Student: The target is the cytotoxic translational repressor of a toxin-antitoxin stability system from Nostocales, possibly just one domain of it.

Target sequence: MSERYTLRIAKTAEKDLLDLRPKQYKQVVSKILSLQGHPRPQDYAALKGYQGGYRIDQGEYRILYTIDDDNKLVDVFRVGKRNDDEVYKNL

Starting nanobody, numbered sequentially along the chain: QVQLQESGGGLVQAGGSLRLSCVASGRISSFSVMVWFRQAPGKERKFVAAILLSTTKYAESVKGRFTISRDNAKNTVHLQMNSLKPEDTAVYYCHSLDISTGKEYWGKGTQVTVSS

Predicted complex (target, then binder):
Amino acid sequence: MSERYTLRIAKTAEKDLLDLRPKQYKQVVSKILSLQGHPRPQDYAALKGYQGGYRIDQGEYRILYTIDDDNKLVDVFRVGKRNDDEVYKNL
Amino acid sequence: QVQLQESGGGLVQAGGSLRLSCVASGRISSFSVMVWFRQAPGKERKFVAAILLSTTKYAESVKGRFTISRDNAKNTVHLQMNSLKPEDTAVYYCHSLDISTGKEYWGKGTQVTVSS
């Protein structure tokens, strides 16, 4: 059985989530919640140049997060469109 | 099982203020999105304000006049409505999407009537 991770959402991601249209919001939130049971799903990838940082996708959206295995923490810190460099701003 | 109950509506003169409250009857995660919507007779339900954790968002028509706030200890969200206009007349609904569970909840609404 997978261990369950605690989910945190950074203020940057809170603002990103509040900007989504309702349909995309529900889809993105469902993907984010899945990280609690599976912090490394098949589509995850490490962020280049960001230690401990990862990305996953939901449709046209990319979710950036960190994993802290020692504390069983997942911290989602950005949500943005996959083809928009803005999602990586201020990393 | 979570139920949302709005209160604080009523009749008020233009320029006046009202404070709406939405109380949950069960536990709501701090990761929930709490939203106020309103619906005037014969119109579509429209977004008013939202709060996720400490981050807020407002419809342009209410910016500077309405303030959404949240008291997680009391499972309550508030909408402070100042400088009310007749155009603000509507049934105001509380809505919650709990990010941690994915469940959605709606209140029954509270009537706000702003007389000129």
């Amino acid at each position: 059985m997978s261990e369950r991770y605690t989910l945190r959402i950074a203020k940057t991601a809170e603002k990103d989530l509040l900007d989504l249209r309702p349909k995309q919001y529900k889809q993105v939130v469902s993907k984010i919640l899945s990280l609690q049971g599976h912090p490394r799903p098949q589509d995850y990838a490490a962020l280049k140049g960001y230690q401990g940082g990862y990305r996953i996708d939901q449709g046209e959206y990319r979710i950036l997060y960190t994993i802290d295995d020692d504390n069983k923490l997942v911290d989602v810190f950005r949500v943005g469109k996959r083809n928009d460099d803005e999602v990586y701003k201020n990393l | 099982q979570v139920q949302l109950q709005e209160s604080g509506g009523g009749l008020v003169q233009a320029g006046g203020s009202l404070r709406l409250s939405c109380v949950a009857s069960g536990r709501i995660s701090s990761f929930s999105v709490m939203v106020w919507f309103r619906q005037a007779p014969g119109k579509e339900r429209k977004f008013v304000a939202a709060i996720l954790l400490s981050t807020t968002k407002y419809a342009e028509s209410v910016k500077g006049r309405f303030t959404i706030s949240r008291d997680n200890a009391k499972n309550t969200v508030h909408l402070q409505m100042n400088s009310l206009k007749p155009e603000d007349t509507a049934v105001y609904y509380c809505h919650s999407l709990d990010i941690s569970t994915g469940k959605e909840y709606w209140g029954k609404g509270t009537q706000v009537t702003v007389s000129s």

All structures and binding changes here are computed predictions, not measurements.

Does changing the binder's Thr56 to Ser improve or worsen predicted binding?

Tutor: It improves it, so Ser56 enters the baseline. Either residue in this CDR2 position only grazes the target's Leu18, which suggests an indirect effect. The binder's Phe31 gains a backbone hydrogen bond to target Tyr25 and contact with Leu33, and its Leu53 reaches target Ile9. Meanwhile, binder Ser54 and Ile99 lose target Lys11 and Leu33, respectively.

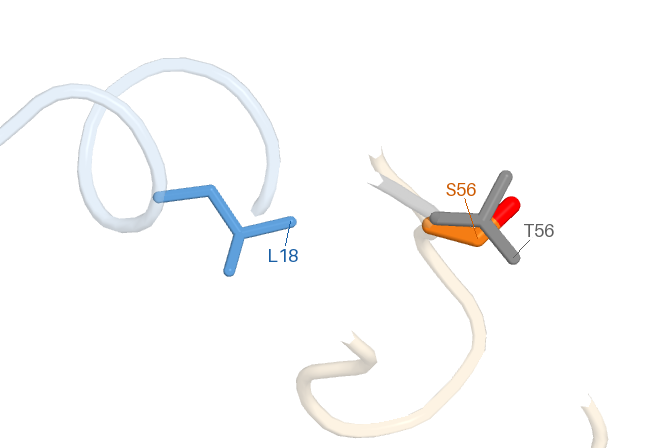
Thr56 to Ser near target Leu18, with the old side chain gray, the new one orange and target residues blue. Dashes in these pictures mark polar contacts in a single prediction; the text goes by what most predictions agree on, which may be fewer bonds.

Student: Does Phe31 to Gly, in CDR1, impair binding in the model?

Tutor: Yes, severely, and the binder can no longer be placed reliably. The ring lies against the target's Leu7, Ile9 and Leu33. Glycine has no side chain to cover that hydrophobic patch, so it probably removes an anchor.

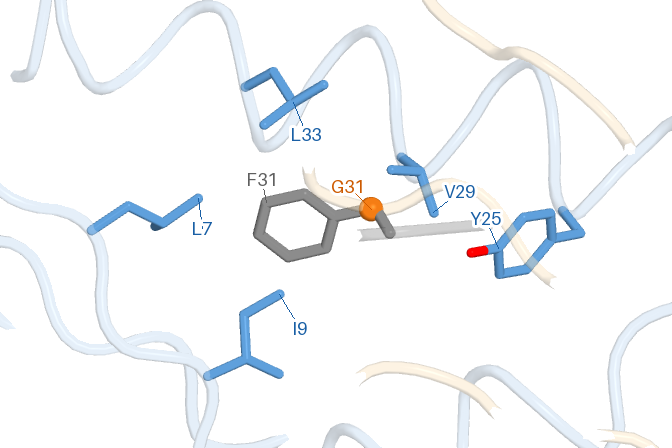
Phe31 to Gly, with target Leu7, Ile9, Tyr25, Val29 and Leu33.

Student: Is Lys57 to Arg with Gly102 to Leu deleterious?

Tutor: Yes, predicted binding falls. Arg57 keeps lysine's contact with target Leu18 and its salt bridge to Asp19, while Leu102 in CDR3 adds packing against target Lys26. These contacts don't explain the loss.

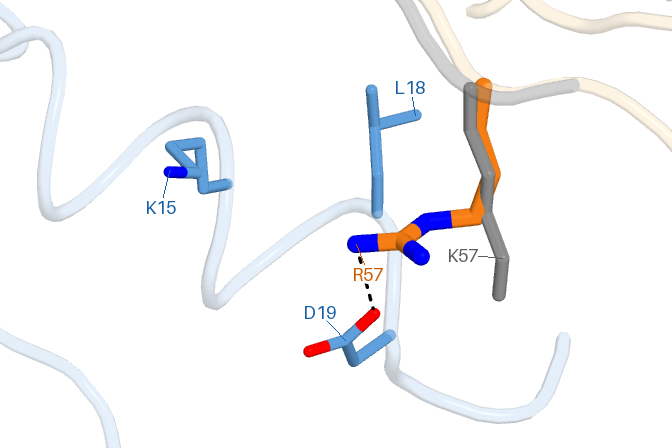
Lys57 to Arg, with target Lys15, Leu18 and Asp19.

Student: Is the variant with Thr55 to Ser and Ile99 to Pro stronger than the baseline?

Tutor: Yes, it is predicted to be stronger, and both changes stay. Ser55 keeps threonine's hydrogen bonds to target Glu14 but gives up contact with Lys15 and Leu18. Pro99, like isoleucine, rests against target Tyr25 and Val29. Proline may stiffen CDR3, but this step cannot separate the two changes.

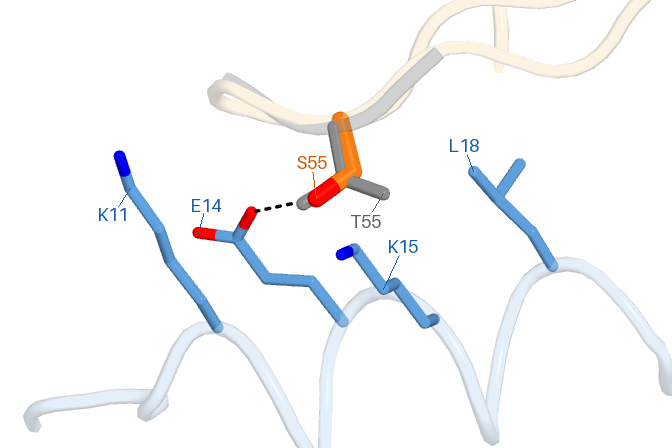
Thr55 to Ser, with target Lys11, Glu14, Lys15 and Leu18.

Student: Does Ser55 to Asp help or hurt?

Tutor: It hurts predicted binding badly. Aspartate gains a salt bridge to target Lys15, but replaces serine's side-chain hydrogen bond to Glu14 with a nearby negative charge. The binder's Ser54 also loses its backbone bond to that glutamate. Repulsion and lost bonds likely outweigh the new bridge.

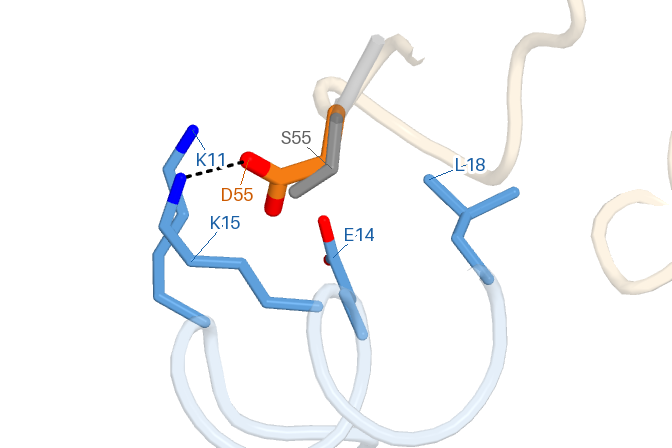
Ser55 to Asp, with target Lys11, Glu14, Lys15 and Leu18.

Student: Do Phe31 to Tyr, Ala50 to Ser, Gly102 to Met and Glu104 to Asp together impair binding?

Tutor: No, predicted binding improves, and all four join the baseline. Tyr31 preserves the ring's contacts, position 50 still just brushes target Leu18, and Asp104 retains the salt bridge to target Lys26. Met102 lies along target Lys26 and Gln27, where glycine offered almost nothing. Binder Val33 and Pro99 also pick up target Leu18 and Lys26, respectively. The added packing may help, though no single change can take the credit.

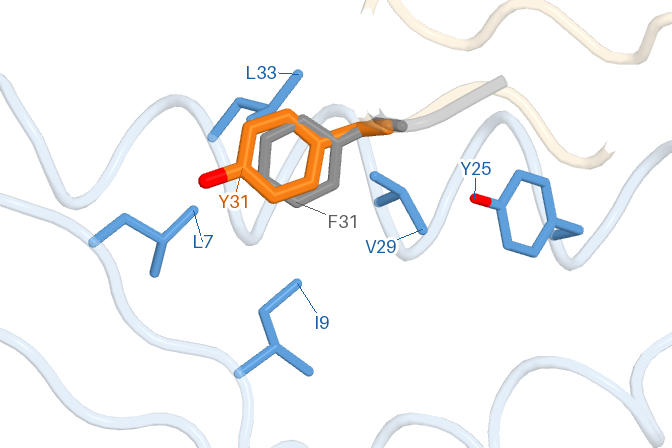
Phe31 to Tyr, with target Leu7, Ile9, Tyr25, Val29 and Leu33.

Student: Is Leu53 to Arg with Ser56 to Ala deleterious?

Tutor: Yes, the model finds it weaker. Arg53 forms a salt bridge with target Glu14 but abandons Ile9, and the binder's Ser54 and Ser55 lose hydrogen bonds to Glu14. Position 56 stays peripheral. The new charge pair seems a poor trade for that packing and bonding.

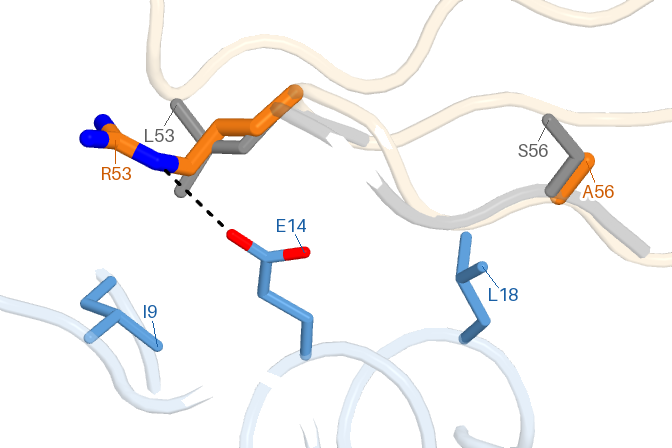
Leu53 to Arg and Ser56 to Ala, with target Ile9, Glu14 and Leu18.

Student: Does Tyr31 to Leu with Ser32 to Tyr give a stronger binder?

Tutor: No, a much weaker one is predicted. Leu31 touches the target's helical Val29 and Leu33 but misses Leu7 and Ile9 on the strand. Tyr32 finds no lasting contact where serine skimmed target Tyr25, and binder Met102 loses target Gln27. Hydrophobicity at 31 may be insufficient without a ring's reach, though Tyr32 could share the blame.

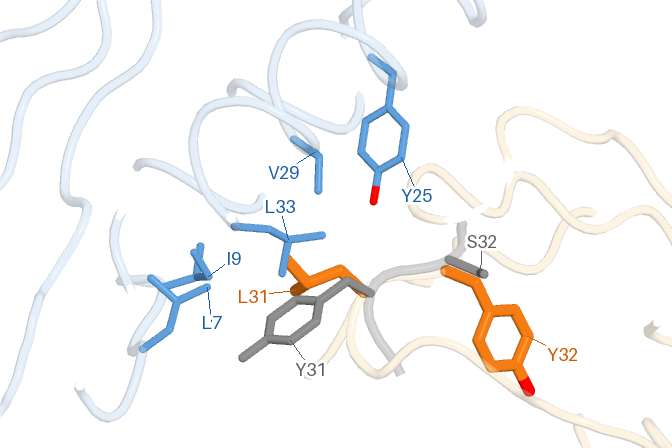
Tyr31 to Leu and Ser32 to Tyr, with target Leu7, Ile9, Tyr25, Val29 and Leu33.

Student: Which way does Ser55 to Trp move binding?

Tutor: Sharply down, in the prediction. Tryptophan adds contact with target Lys15 and Leu18 but forfeits the side-chain hydrogen bond to Glu14. A small hydroxyl, as in serine or threonine, apparently matters more here than surface area.

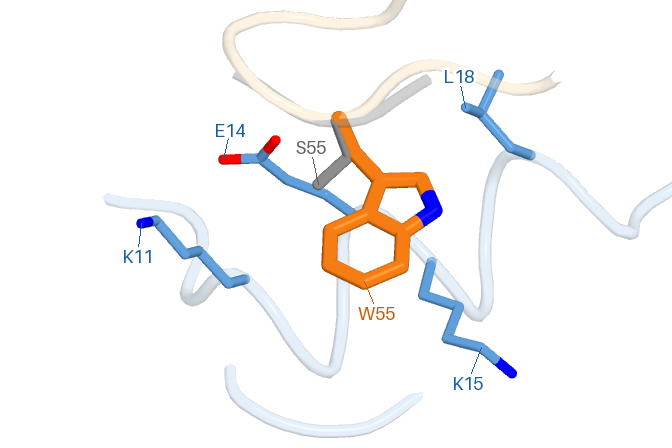
Ser55 to Trp, with target Lys11, Glu14, Lys15 and Leu18.

Student: Does Lys103 to Gln impair binding?

Tutor: No, predicted binding is about the same, and the baseline keeps lysine. Both residues sit at the fringe, hardly meeting target Lys26, so the charge probably matters little.

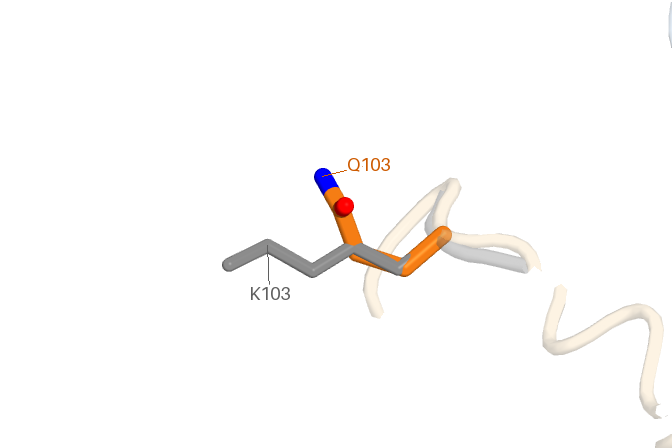
Lys103 to Gln, with no target residue close enough to draw.

Student: Is Val33 to Trp deleterious?

Tutor: Yes, the predicted loss is large. Valine in this CDR1 position touches the target's Leu18 and Tyr25, and tryptophan extends to Leu20 and Arg21 as well. Despite the extra contacts, I infer that it crowds a tight space.

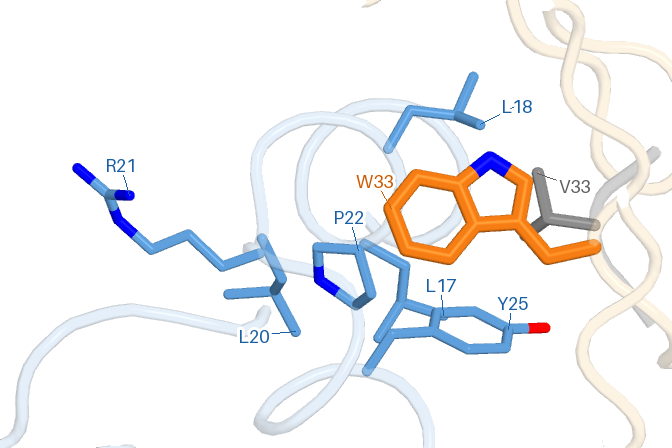
Val33 to Trp, with target Leu18, Leu20, Arg21 and Tyr25.

Student: Is Ser54 to Pro with Leu97 to Tyr stronger than the baseline?

Tutor: No, it is modelled as far weaker. Tyr97 keeps leucine's contacts with target Pro22 and Tyr25 and adds Lys26. But proline has neither a hydroxyl nor a backbone NH, and position 54's hydrogen bonds to target Glu14 vanish. Binder Leu53 loses its packing and Ser55 its backbone bond, so a disrupted CDR2 is the likelier cause.

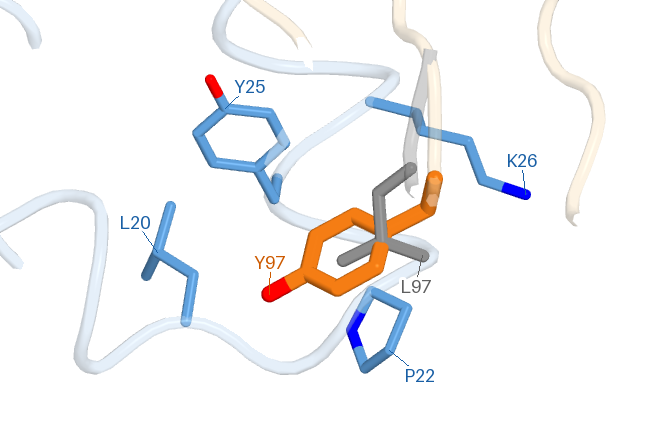
Leu97 to Tyr, with target Pro22, Tyr25 and Lys26.

Student: Do Tyr31 to Ser, Leu53 to Arg, Pro99 to Ile and Met102 to Gly improve or worsen things?

Tutor: They greatly worsen predicted binding, leaving no dependable binding geometry. Ile99 and Gly102 appear in earlier baselines, so I suspect the other two, which remove both hydrophobic side chains covering target Ile9.

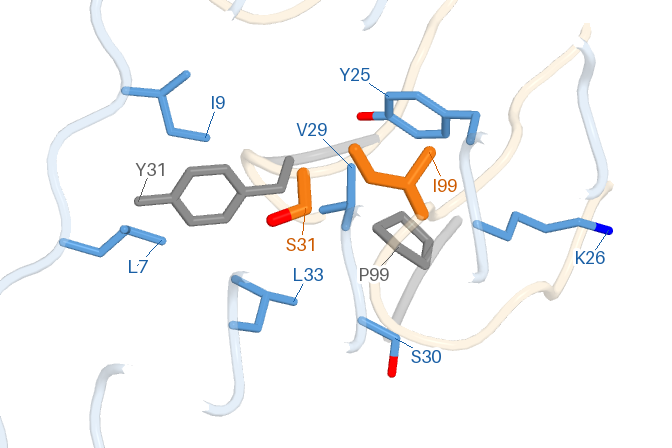
Pro99 to Ile and Tyr31 to Ser, overlaid on the earlier pose, with target Leu7, Ile9, Tyr25 and Val29.

Student: Does Leu53 to Tyr with Leu97 to Met impair binding?

Tutor: Yes, heavily, according to the model. Tyr53 still meets target Ile9 and Glu14, but binder Ser54 swaps its bonds to Glu14 for one to target Lys11. Met97 holds target Pro22 and loses Tyr25, while binder Pro99 loses target Lys26. Either loop could be responsible.

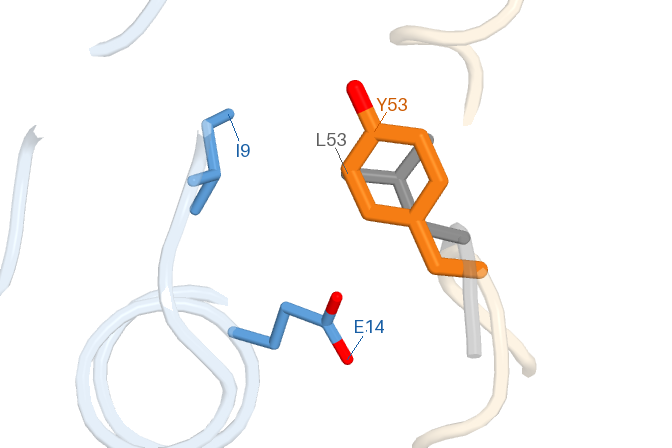
Leu53 to Tyr, with target Ile9 and Glu14.

Student: Is Leu53 to Val deleterious?

Tutor: Yes, predicted binding drops steeply, even though binder Tyr31 gains a hydrogen bond to the backbone of target Leu7. The shorter valine touches target Glu14 but no longer Ile9, suggesting that leucine's length matters.

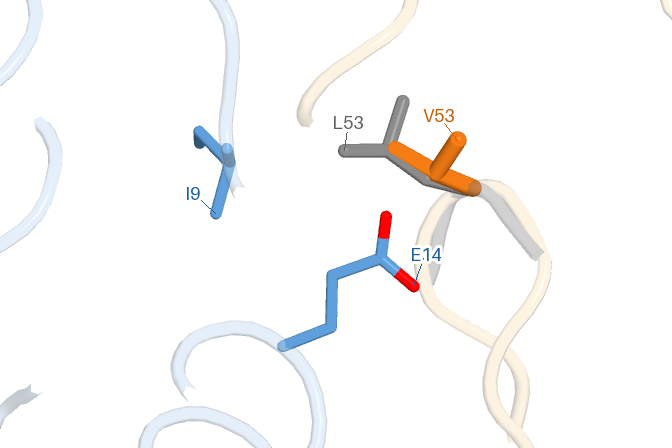
Leu53 to Val, with target Ile9 and Glu14.

Student: Do Leu53 to Phe, Ser55 to Arg, Lys57 to Asp and Pro99 to Ile make a stronger binder?

Tutor: No, it is expected to be far weaker, and its placement is uncertain. Plausibly, losing the hydroxyl at 55 weakens the hold on target Glu14, while Asp57 turns the salt bridge with target Asp19 into repulsion. The individual effects remain unresolved.

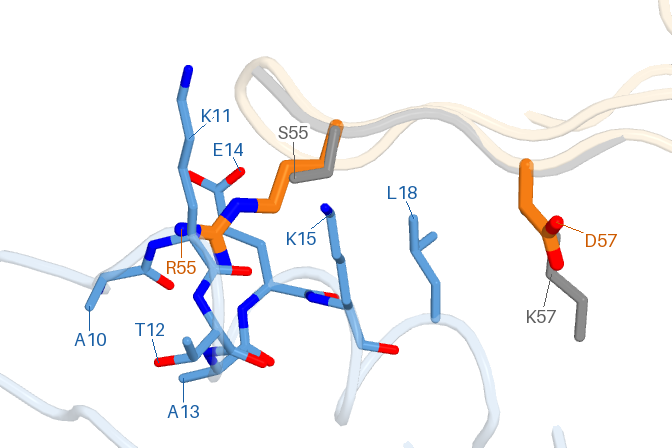
Ser55 to Arg and Lys57 to Asp, overlaid on the earlier pose, with target Lys11, Glu14, Lys15 and Leu18.

Student: Is Leu53 to Pro better or worse for binding?

Tutor: Much worse, as modelled. Proline loses target Ile9 and scarcely reaches Glu14. Binder Leu52 and Val33 also let go of target Leu17 and Leu18, respectively, hinting at a distorted loop.

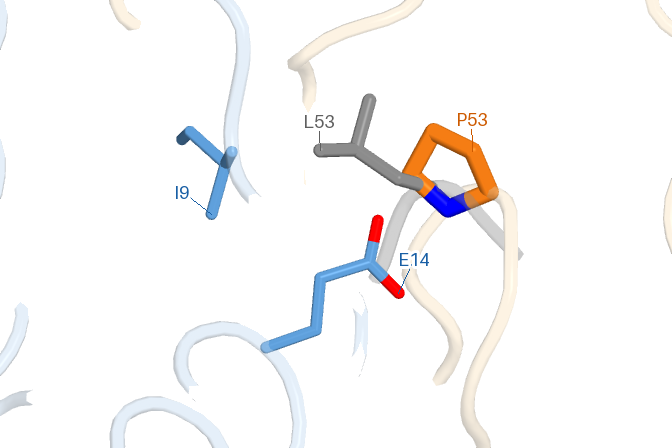
Leu53 to Pro, with target Ile9 and Glu14.

Student: Does Ile51 to Val impair binding?

Tutor: No, predicted binding is essentially intact, and isoleucine stays. Both have only glancing contact with target Leu18, so trimming a carbon probably leaves the interface undisturbed.

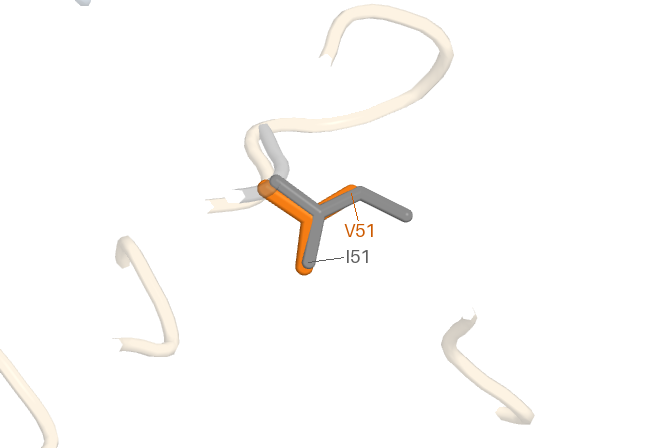
Ile51 to Val, with no target residue near enough to show.

Student: Is Val33 to Ala deleterious?

Tutor: No, it is predicted to be advantageous, and it is kept. Alanine gives up target Leu18 but stays against Tyr25 and gains a backbone hydrogen bond to it. Binder Pro99 trades target Tyr25 for Leu33. Given the tryptophan result, less bulk here may let the surfaces settle closer.

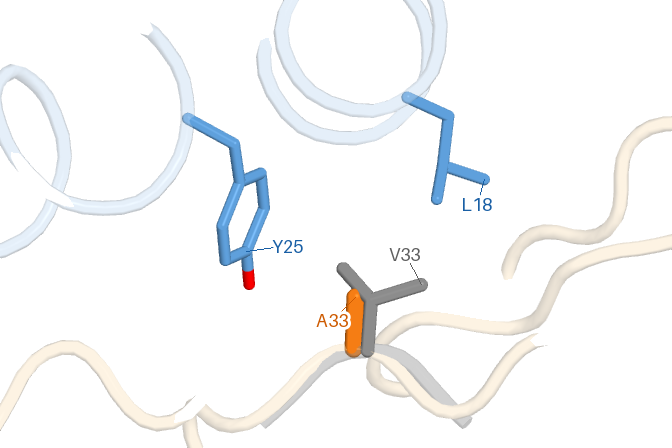
Val33 to Ala, with target Leu18 and Tyr25.

Student: Which design is best overall?

Tutor: This last one, with a confidently modelled interface and far better predicted binding than the start. It carries Tyr31, Ala33, Ser50, Ser55, Ser56, Pro99, Met102 and Asp104.

Final sequence: QVQLQESGGGLVQAGGSLRLSCVASGRISSYSAMVWFRQAPGKERKFVASILLSSSKYAESVKGRFTISRDNAKNTVHLQMNSLKPEDTAVYYCHSLDPSTMKDYWGKGTQVTVSS

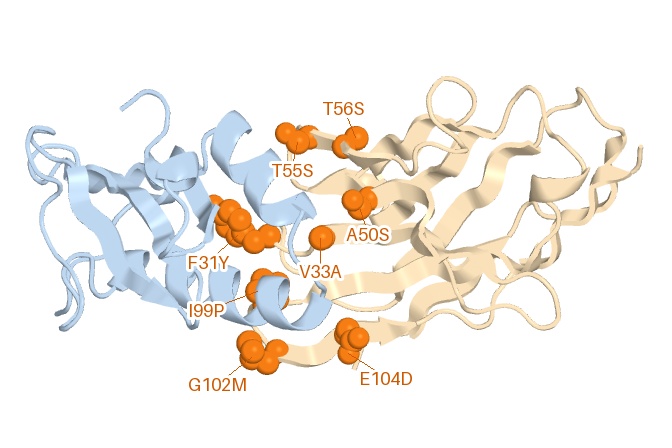
The final complex, with the target pale blue, the binder pale orange and side chains that differ from the start as orange spheres.

Student: So what does this target want from a binder?

Tutor: The predictions favor an aromatic ring at binder position 31, spanning the target's Leu7, Ile9 and Leu33, and a small residue at 33 beside target Tyr25. In CDR2, they favor leucine at 53 reaching target Ile9, and small hydroxyl residues at 54 and 55 bonding to target Glu14. Binder Leu52 covers target Leu17 and Leu18, though it is never varied, and Lys57 pairs with target Asp19.

In CDR3, the favored design sets Leu97, Pro99 and Met102 along the target helix from Pro22 to Leu33, with an acid at 104 facing target Lys26. These assignments are less certain, because those positions only change in combination.

The predictions argue against losing the ring at 31, adding bulk at 33 or 55, placing an acid beside target Glu14, or putting proline at 53 or 54. Extra contacts and salt bridges seem not to pay when they cost the packing on target Ile9 or the hydrogen bonds to Glu14.